The target is an Imm33-like domain-containing protein from Asaia.

Target sequence: MILDIMQKSICQKYNSDFFPPMENDKVGISKNVREGARPLNGLRIKPEGDTSGWYIWGGMEMLNDDDFFLPLHYSHIPSWEKLIIPYLALAPGWRFLITENYEDVWFDFDTFQSILR

Starting nanobody, numbered sequentially rather than by an antibody scheme: QVQLQESGGGLVQAGGSLRLSCAASGTILRNYTVGWYRQAPGKERELVAGISGRPFKEYADSVKGRFTISRDNAKNTVYLQMNSLKPEDTAVYYCAVMRILVGPGVSSIRYWGQGTQVTVSS

Co-folded model of the target and the binder:
Amino acid sequence: MILDIMQKSICQKYNSDFFPPMENDKVGISKNVREGARPLNGLRIKPEGDTSGWYIWGGMEMLNDDDFFLPLHYSHIPSWEKLIIPYLALAPGWRFLITENYEDVWFDFDTFQSILR
Amino acid sequence: QVQLQESGGGLVQAGGSLRLSCAASGTILRNYTVGWYRQAPGKERELVAGISGRPFKEYADSVKGRFTISRDNAKNTVYLQMNSLKPEDTAVYYCAVMRILVGPGVSSIRYWGQGTQVTVSS
Repeated sequence: MILDIMQKSICQKYNSDFFPPMENDKVGISKNVREGARPLNGLRIKPEGDTSGWYIWGGMEMLNDDDFFLPLHYSHIPSWEKLIIPYLALAPGWRFLITENYEDVWFDFDTFQSILR
Repeated sequence: QVQLQESGGGLVQAGGSLRLSCAASGTILRNYTVGWYRQAPGKERELVAGISGRPFKEYADSVKGRFTISRDNAKNTVYLQMNSLKPEDTAVYYCAVMRILVGPGVSSIRYWGQGTQVTVSS
């Protein structure tokens, strides 16, 4: 209930459809998020199969290593990083860059169009 | 196509200052993460400063308090103000823009400028 309110508030603030992951959907998440890296980045592509479509990483760089993004069930995200949770019901195509004191949330039309090809 | 042009490098005495510029065409720098990187001879290229968002800025520990990254959206240009320069800051400095690629998964690509030499003499 409280989680729904927080996520709906972010979706309303930015005019996103409300698209919450299911409990066991997988989130792609980099190891340094658990280690407290900042800023926190999120990007959501179209979900397929058991994925949420979320890719979450810390810092200013996304690495291309095969194991950079690890699969973590959505329900286990709070054990890694709670700050991102209000943003995770944003629809596919949405991105964020946040810290405790900074928030930038936007729809990435160029990235979304790349998915559609 | 994305093109980045660095300028502002040169020879400077220790303690001096330089201002690097990175002018872009074929992309809008405000929409992406832009970084200044440097590469000293025999060393790997390292991120020195990054700017993203409205803006959010980060710096390598070795340059915090001495370097400032900034962006002029009207000129589509990112700057690196380098103060209190030290001989160990000697390197080729590169501007790069990071774009996200989406396919079966998510990855990134960086577009690089040609670099500008910074030499700090003691």

All structures and outcomes here were computed, and no affinity was measured.

## Variant 1: R110L

Binder Arg110, in CDR3, formed a salt bridge with target Glu61. With leucine there, the design scored far below the starting nanobody, which remained the incumbent. The model could not place the variant reliably, suggesting that the starting pose depended on that charge pair.

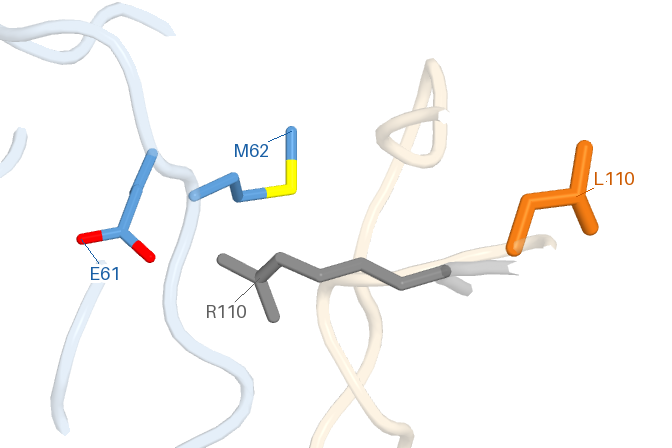
R110L overlaid on the earlier pose near target Glu61 and Met62, with the old side chain gray, the new one orange and target residues blue. Only one of the repeated predictions is pictured each time, with dashes for its possible hydrogen bonds; the discussion ignores those that don't recur across predictions.

## Variant 2: G53K+S108N

Gly53 in CDR2 grazed target Tyr102 and Asp104, while Ser108 in CDR3 lay against target Met62 and hydrogen-bonded to its backbone and to Asn64. The pair was predicted to be very harmful and was dropped. No dependable pose emerged, so neither mutation could be singled out.

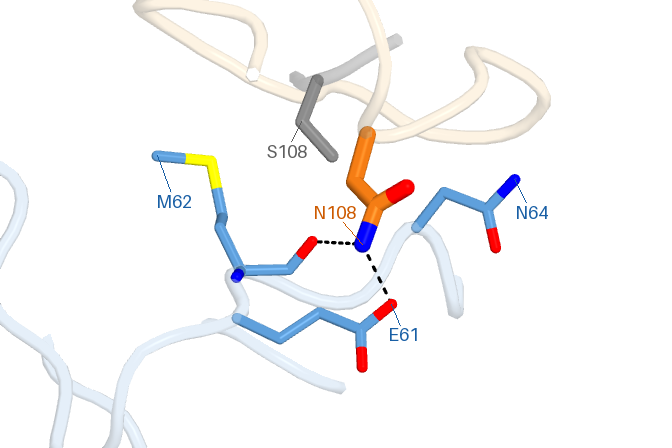
S108N near target Glu61, Met62 and Asn64.

## Variant 3: F56P+G103L

Phe56 in CDR2 rested on target Pro39, Met60, Leu97, Thr99 and Tyr102; Gly103 in CDR3 had no lasting contact. By the model, this variant was much less likely to bind, and it was discarded. Its placement was uncertain. Proline probably could not cover that largely hydrophobic patch, though G103L may have contributed.

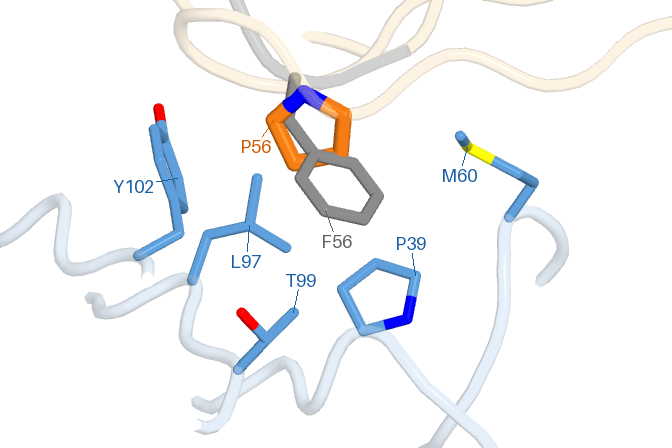
F56P beside target Pro39, Met60, Leu97, Thr99 and Tyr102.

## Variant 4: P104T+S108F

In CDR3, Pro104 brushed target Ile45 and Tyr55, and Ser108 bonded to target Met62 and Asn64. The variant scored above the starting design and became the incumbent.

Thr104 made no consistent contact, but Phe108 settled against target Trp57, Phe68 and Phe69, an aromatic cluster that plausibly suits a ring better than a small hydroxyl. The pose shifted too. Binder Asn31 and Arg54 gained backbone hydrogen bonds to target Arg95 and Asp104, respectively, and binder Ser52 reached target Met60. Arg54 lost its salt bridge and its bond to target Tyr102, and binder Tyr37 its bond to target Glu61. The gain belonged to the pair of mutations.

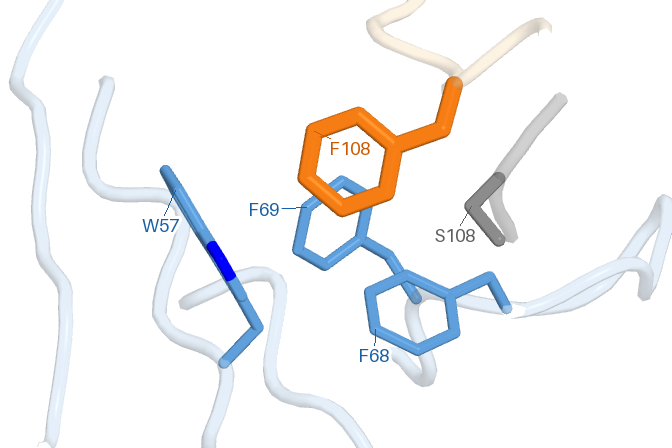
S108F with target Trp57, Phe68 and Phe69, the old binder overlaid on the new pose.

## Variant 5: A96R

Ala96, at the base of CDR3, only skimmed target Met62. Arginine was expected to reduce affinity and was not kept. It hydrogen-bonded to the Met62 backbone, and binder Arg54 recovered its salt bridge, but the new Asn31, Ser52 and Arg54 contacts from variant 4 vanished. The long side chain may have nudged the binder out of position.

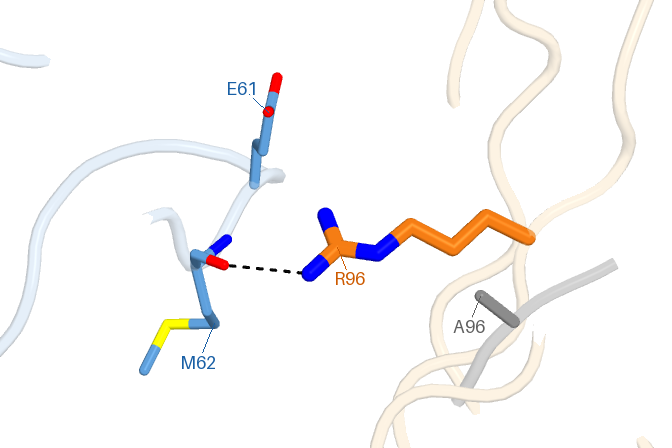
A96R near target Glu61 and Met62.

## Variant 6: G53D+R54F

Gly53 lightly touched target Leu97, Asp104 and Trp106. Arg54 leaned on the latter two and bonded to Asp104 through its backbone. The variant scored below the incumbent and was set aside.

Asp53 met target Leu97 and Tyr102 but brought a negative charge close to Asp104, while Phe54 made a backbone bond to Tyr102. Binder Arg30 paired with Asp104, but binder Phe56 and Ile100 lost target Met60 and Trp57, respectively. Repulsion was a plausible cause, though not an isolated one.

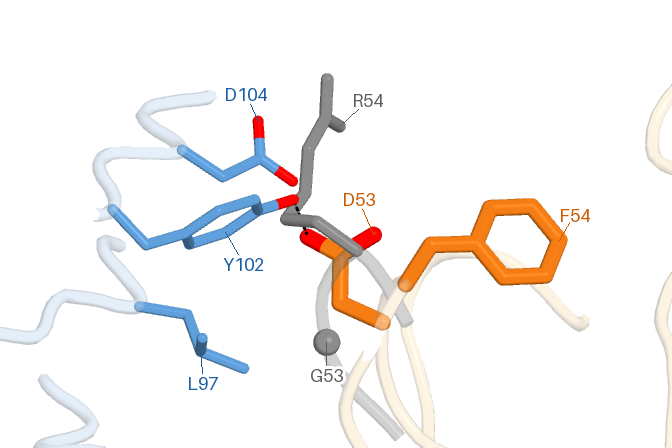
G53D+R54F with target Leu97, Tyr102 and Asp104, the old binder overlaid on the new pose.

## Variant 7: F56Y

Phe56 covered target Pro39, Met60, Leu97 and Tyr102. Tyrosine was predicted to be helpful, and this variant took over as incumbent. Tyr56 preserved those contacts and added target Thr99. Elsewhere, binder Arg54 regained its salt bridge with target Asp104, and binder Val102 reached target Ile115. A ring with a polar tip seemed to suit this hydrophobic patch and its hydroxyl-bearing residues.

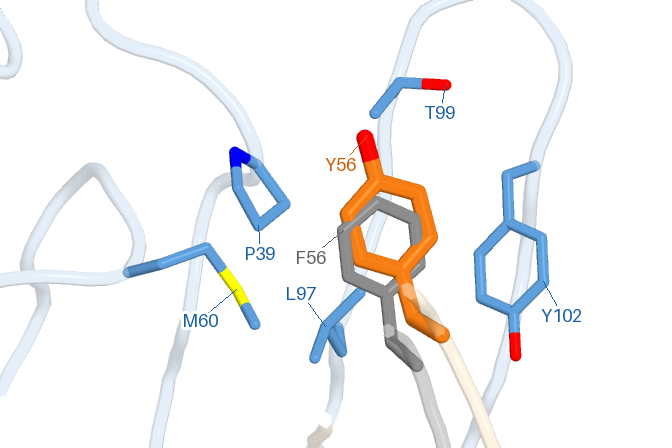
F56Y against target Pro39, Met60, Leu97, Thr99 and Tyr102.

## Variant 8: S52F+T104M

Ser52 in CDR2 sat against target Met60, and Thr104 was at the fringe of target Ile45 and Tyr55. Together the mutations were expected to reduce affinity sharply, so the incumbent stood. Phe52 contacted target Leu97 instead, Met104 stayed peripheral, and binder Asn31 and Arg54 lost their backbone bonds. Bulk at position 52 may have displaced the neighboring loops.

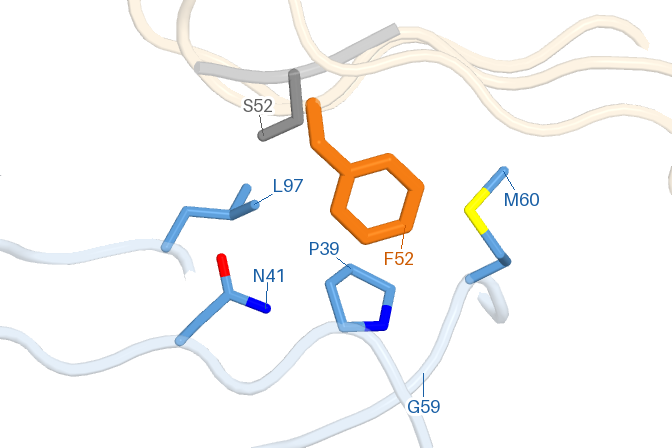
S52F among target Pro39, Asn41, Gly59, Met60 and Leu97.

## Variant 9: E58M

Glu58 in CDR2 lay alongside target Met60. Methionine made the design less likely to bind, by the model, and was rejected. Met58 still touched Met60 and binder Val102 gained target Ser114, but Ser52 lost Met60 and the Asn31 and Arg54 backbone bonds disappeared. Extra hydrophobicity apparently offered little here, although the local contacts did not explain the decline.

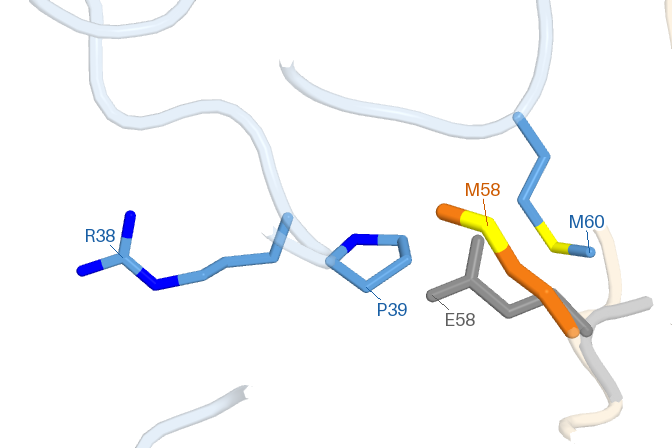
E58M near target Arg38, Pro39 and Met60.

## Variant 10: G53P+R110T

Gly53 had only glancing contact with target Leu97 and Asp104. Arg110, no longer paired with target Glu61, just reached Met62 and Asn64. The combination was expected to enhance affinity and became the incumbent.

Pro53 lay against target Trp106, while Thr110 touched target Met62 and hydrogen-bonded to the Leu63 backbone. Binder Ser52 drew away from target Met60, and Arg54 lost both its backbone bond and its salt bridge to target Asp104. Proline may have stiffened CDR2, and arginine was probably expendable once its salt bridge had gone, but the two effects were not separated.

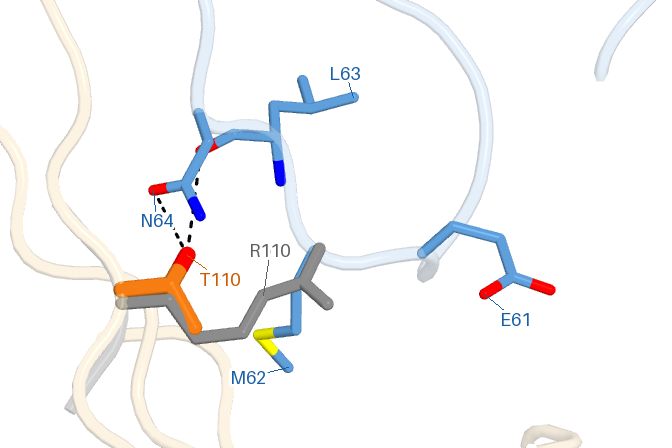
R110T beside target Glu61, Met62, Leu63 and Asn64.

## Variant 11: S52T+S107T

Ser52 now only brushed target Met60 and Leu97, and Ser107 in CDR3 had no persistent partner. The variant scored below the incumbent and was not retained. Thr52 reached Met60, Thr107 stayed unengaged, and the Arg54 salt bridge returned. However, binder Asn31 lost its bonds to target Arg95 and Asp110, and Pro53 left Trp106, which probably outweighed those gains.

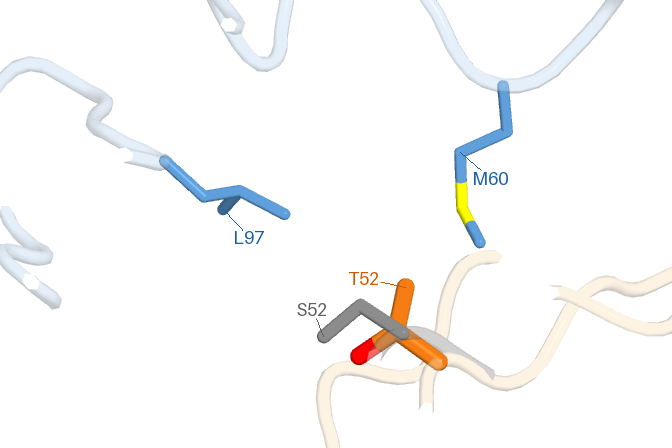
S52T near target Met60 and Leu97.

## Variant 12: S52T+G105T

Ser52 grazed target Met60 and Leu97, as Gly105 in CDR3 did target Ile45 and Tyr55. This pair was predicted to be harmful, leaving the incumbent in place. Thr105 remained marginal and binder Thr33 gained target Met62; otherwise the gains and losses repeated variant 11. That pointed toward the shared, branched Thr52, although it was never tested alone.

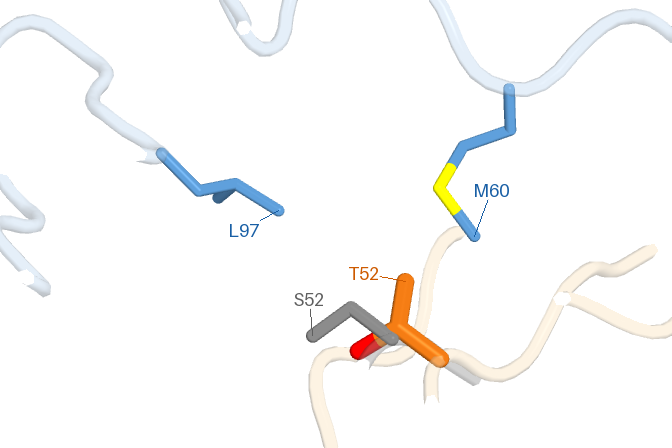
S52T with target Met60 and Leu97.

## Variant 13: T110I

Thr110 touched target Met62 and bonded to the Leu63 backbone. By the model, the isoleucine variant was less likely to bind, and threonine stayed. Ile110 contacted target Met62 and Asn64 but had no hydroxyl to offer, suggesting that the hydrogen bond mattered. Again the Arg54 salt bridge returned while the Asn31 bonds and Pro53 contact were lost.

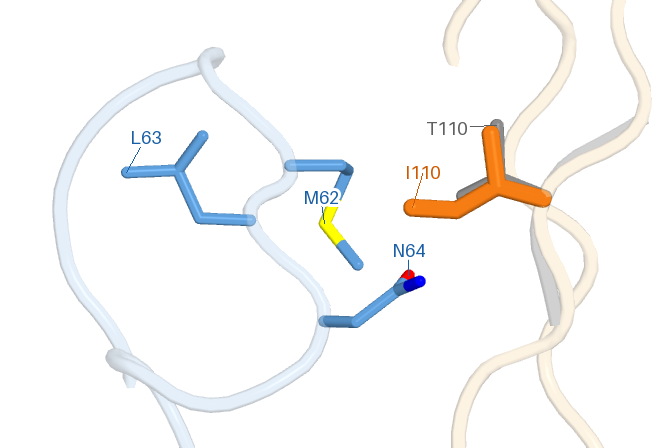
T110I beside target Met62, Leu63 and Asn64.

## Variant 14: M98T

Met98 in CDR3 spanned target Met62 and Leu63. Threonine was expected to reduce affinity and was not adopted. It reached only Met62, probably being too short for both. Binder Thr33 and Phe108 gained Met62 and the Arg54 salt bridge formed, but binder Tyr37 lost its hold on Met62, and Asn31 its bond to target Asp110.

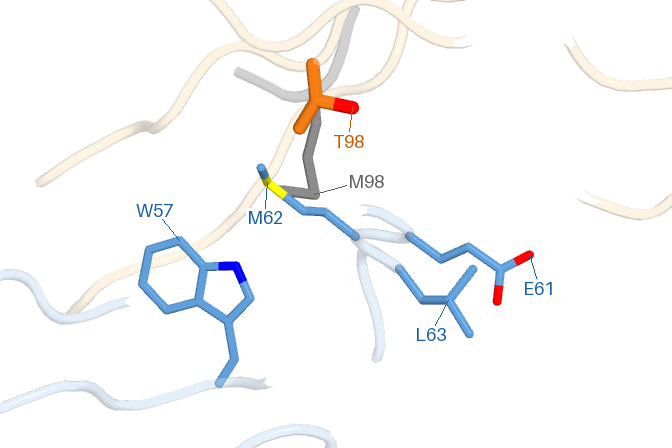
M98T near target Trp57, Glu61, Met62 and Leu63.

## Variant 15: R30S+M98T

Arg30 in CDR1 had no stable contact, while Met98 lay across target Met62 and Leu63. The variant scored below the incumbent and was dropped. Ser30 found no partner, Thr98 again missed Leu63, and Asn31 lost its target bonds. Since M98T was unfavorable alone, it could account for this result without R30S.

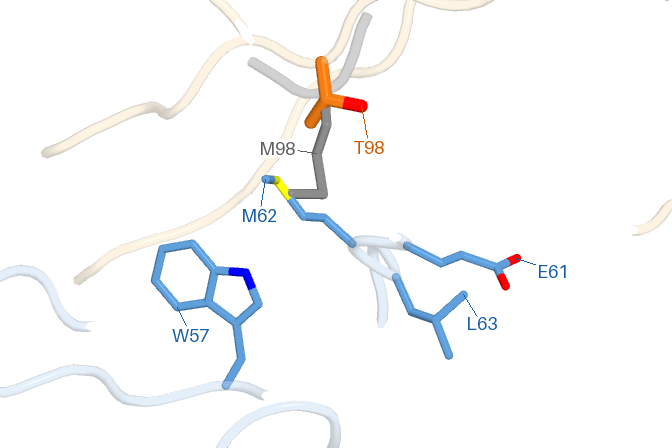
M98T with target Trp57, Glu61, Met62 and Leu63.

## Variant 16: M98L

Leucine replaced the Met98 that bridged target Met62 and Leu63. The mutation was predicted to be harmful, so methionine remained. Leu98 touched the same residues, leaving the outcome unexplained by contacts. Perhaps an unbranched, flexible chain fitted better than either leucine or threonine.

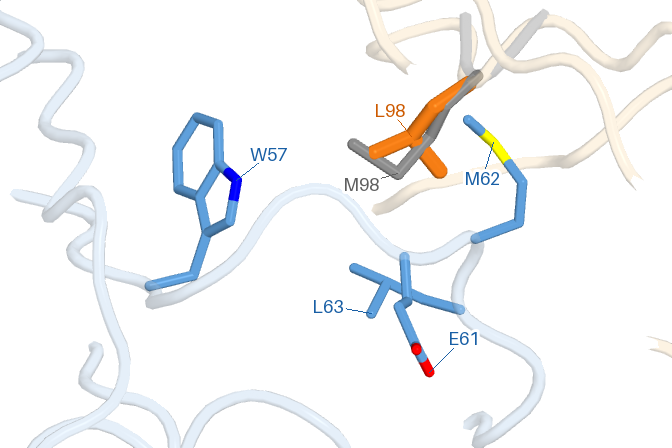
M98L near target Trp57, Glu61, Met62 and Leu63.

## Variant 17: F108R

Phe108 nestled against target Trp57, Leu63 and Phe69. With arginine, the design scored far below the incumbent and was rejected. Arg108 left that cluster to touch target Met62 and bond to its backbone, while binder Leu47 and Ala96 lost target Glu61 and Met62, respectively. This single mutation supported the idea that the hydrophobic ring was an anchor.

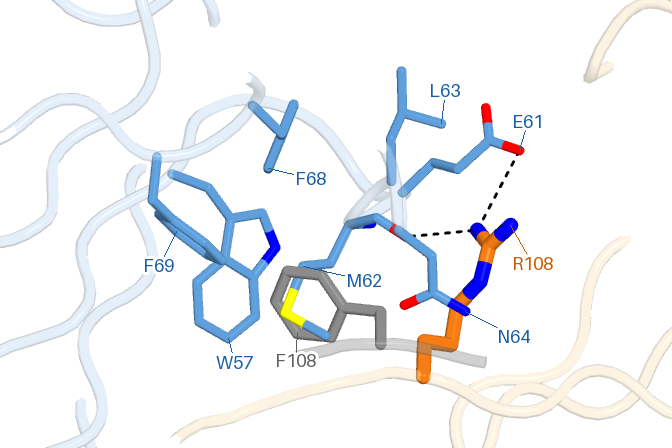
F108R among target Trp57, Glu61, Met62, Leu63, Asn64, Phe68 and Phe69.

## Variant 18: S52I+R54K

Ser52 skimmed target Met60 and Leu97, and Arg54 rested on target Asp104 and Trp106. The model judged this variant much less likely to bind, and it was discarded. Ile52 pressed against Met60 and Leu97 and Lys54 kept arginine's partners, but binder Asn31 lost its bond to target Arg95 and Pro53 left Trp106. Crowding at position 52 would fit the earlier variants, though R54K could share the blame.

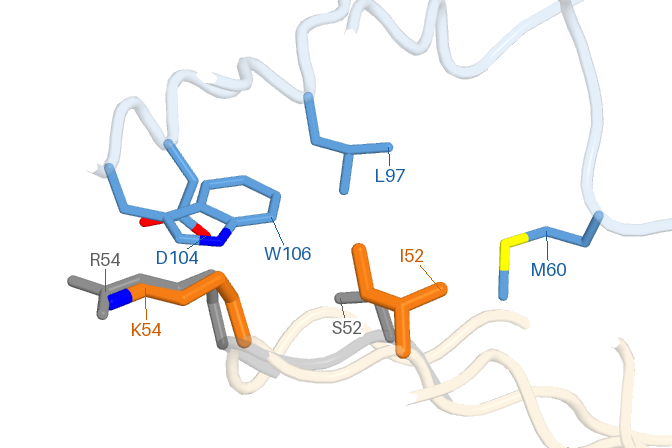
S52I+R54K near target Met60, Leu97, Asp104 and Trp106.

## The resulting design

The best design was variant 10, carrying G53P+F56Y+P104T+S108F+R110T. It scored far above the starting nanobody, with a confidently predicted interface.

Final sequence: QVQLQESGGGLVQAGGSLRLSCAASGTILRNYTVGWYRQAPGKERELVAGISPRPYKEYADSVKGRFTISRDNAKNTVYLQMNSLKPEDTAVYYCAVMRILVGTGVSFITYWGQGTQVTVSS

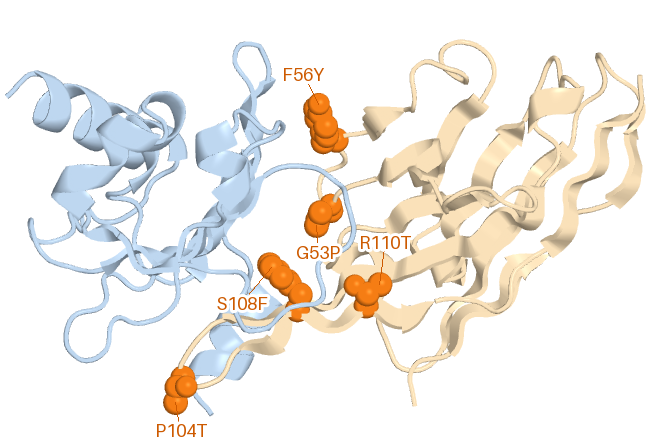
The final complex, with the target pale blue, the binder pale orange and the side chains that differ from the start as orange spheres.

## What the predictions favored

The predictions favored aromatic binder residues on two target patches: Phe108 against Trp57, Leu63 and Phe69, and Tyr56 across Pro39, Met60, Leu97, Thr99 and Tyr102. At target Met62 and Leu63, they preferred a flexible methionine at binder position 98 and a small hydrogen-bonding threonine at 110. Binder Pro53 and Arg54 covered target Trp106, and binder Asn31 bonded to target Arg95 and Asp110, contacts that many lower-scoring variants lost. Untested binder Ile100, Val102 and Val106 supplied further hydrophobic contact around target Leu43, Ile45, Tyr55 and Trp57, while framework Tyr37, Leu47 and Trp112 met the stretch from Met60 to Met62.

The model disfavored arginine at binder positions 96 and 108, methionine at 58, and every variant that enlarged Ser52 or put a charge at 53, though those last two kinds of change always came with another mutation. Restoring the salt bridge from binder Arg54 to target Asp104 was not enough by itself. The favored designs kept the aromatic anchors seated together with the surrounding hydrogen bonds.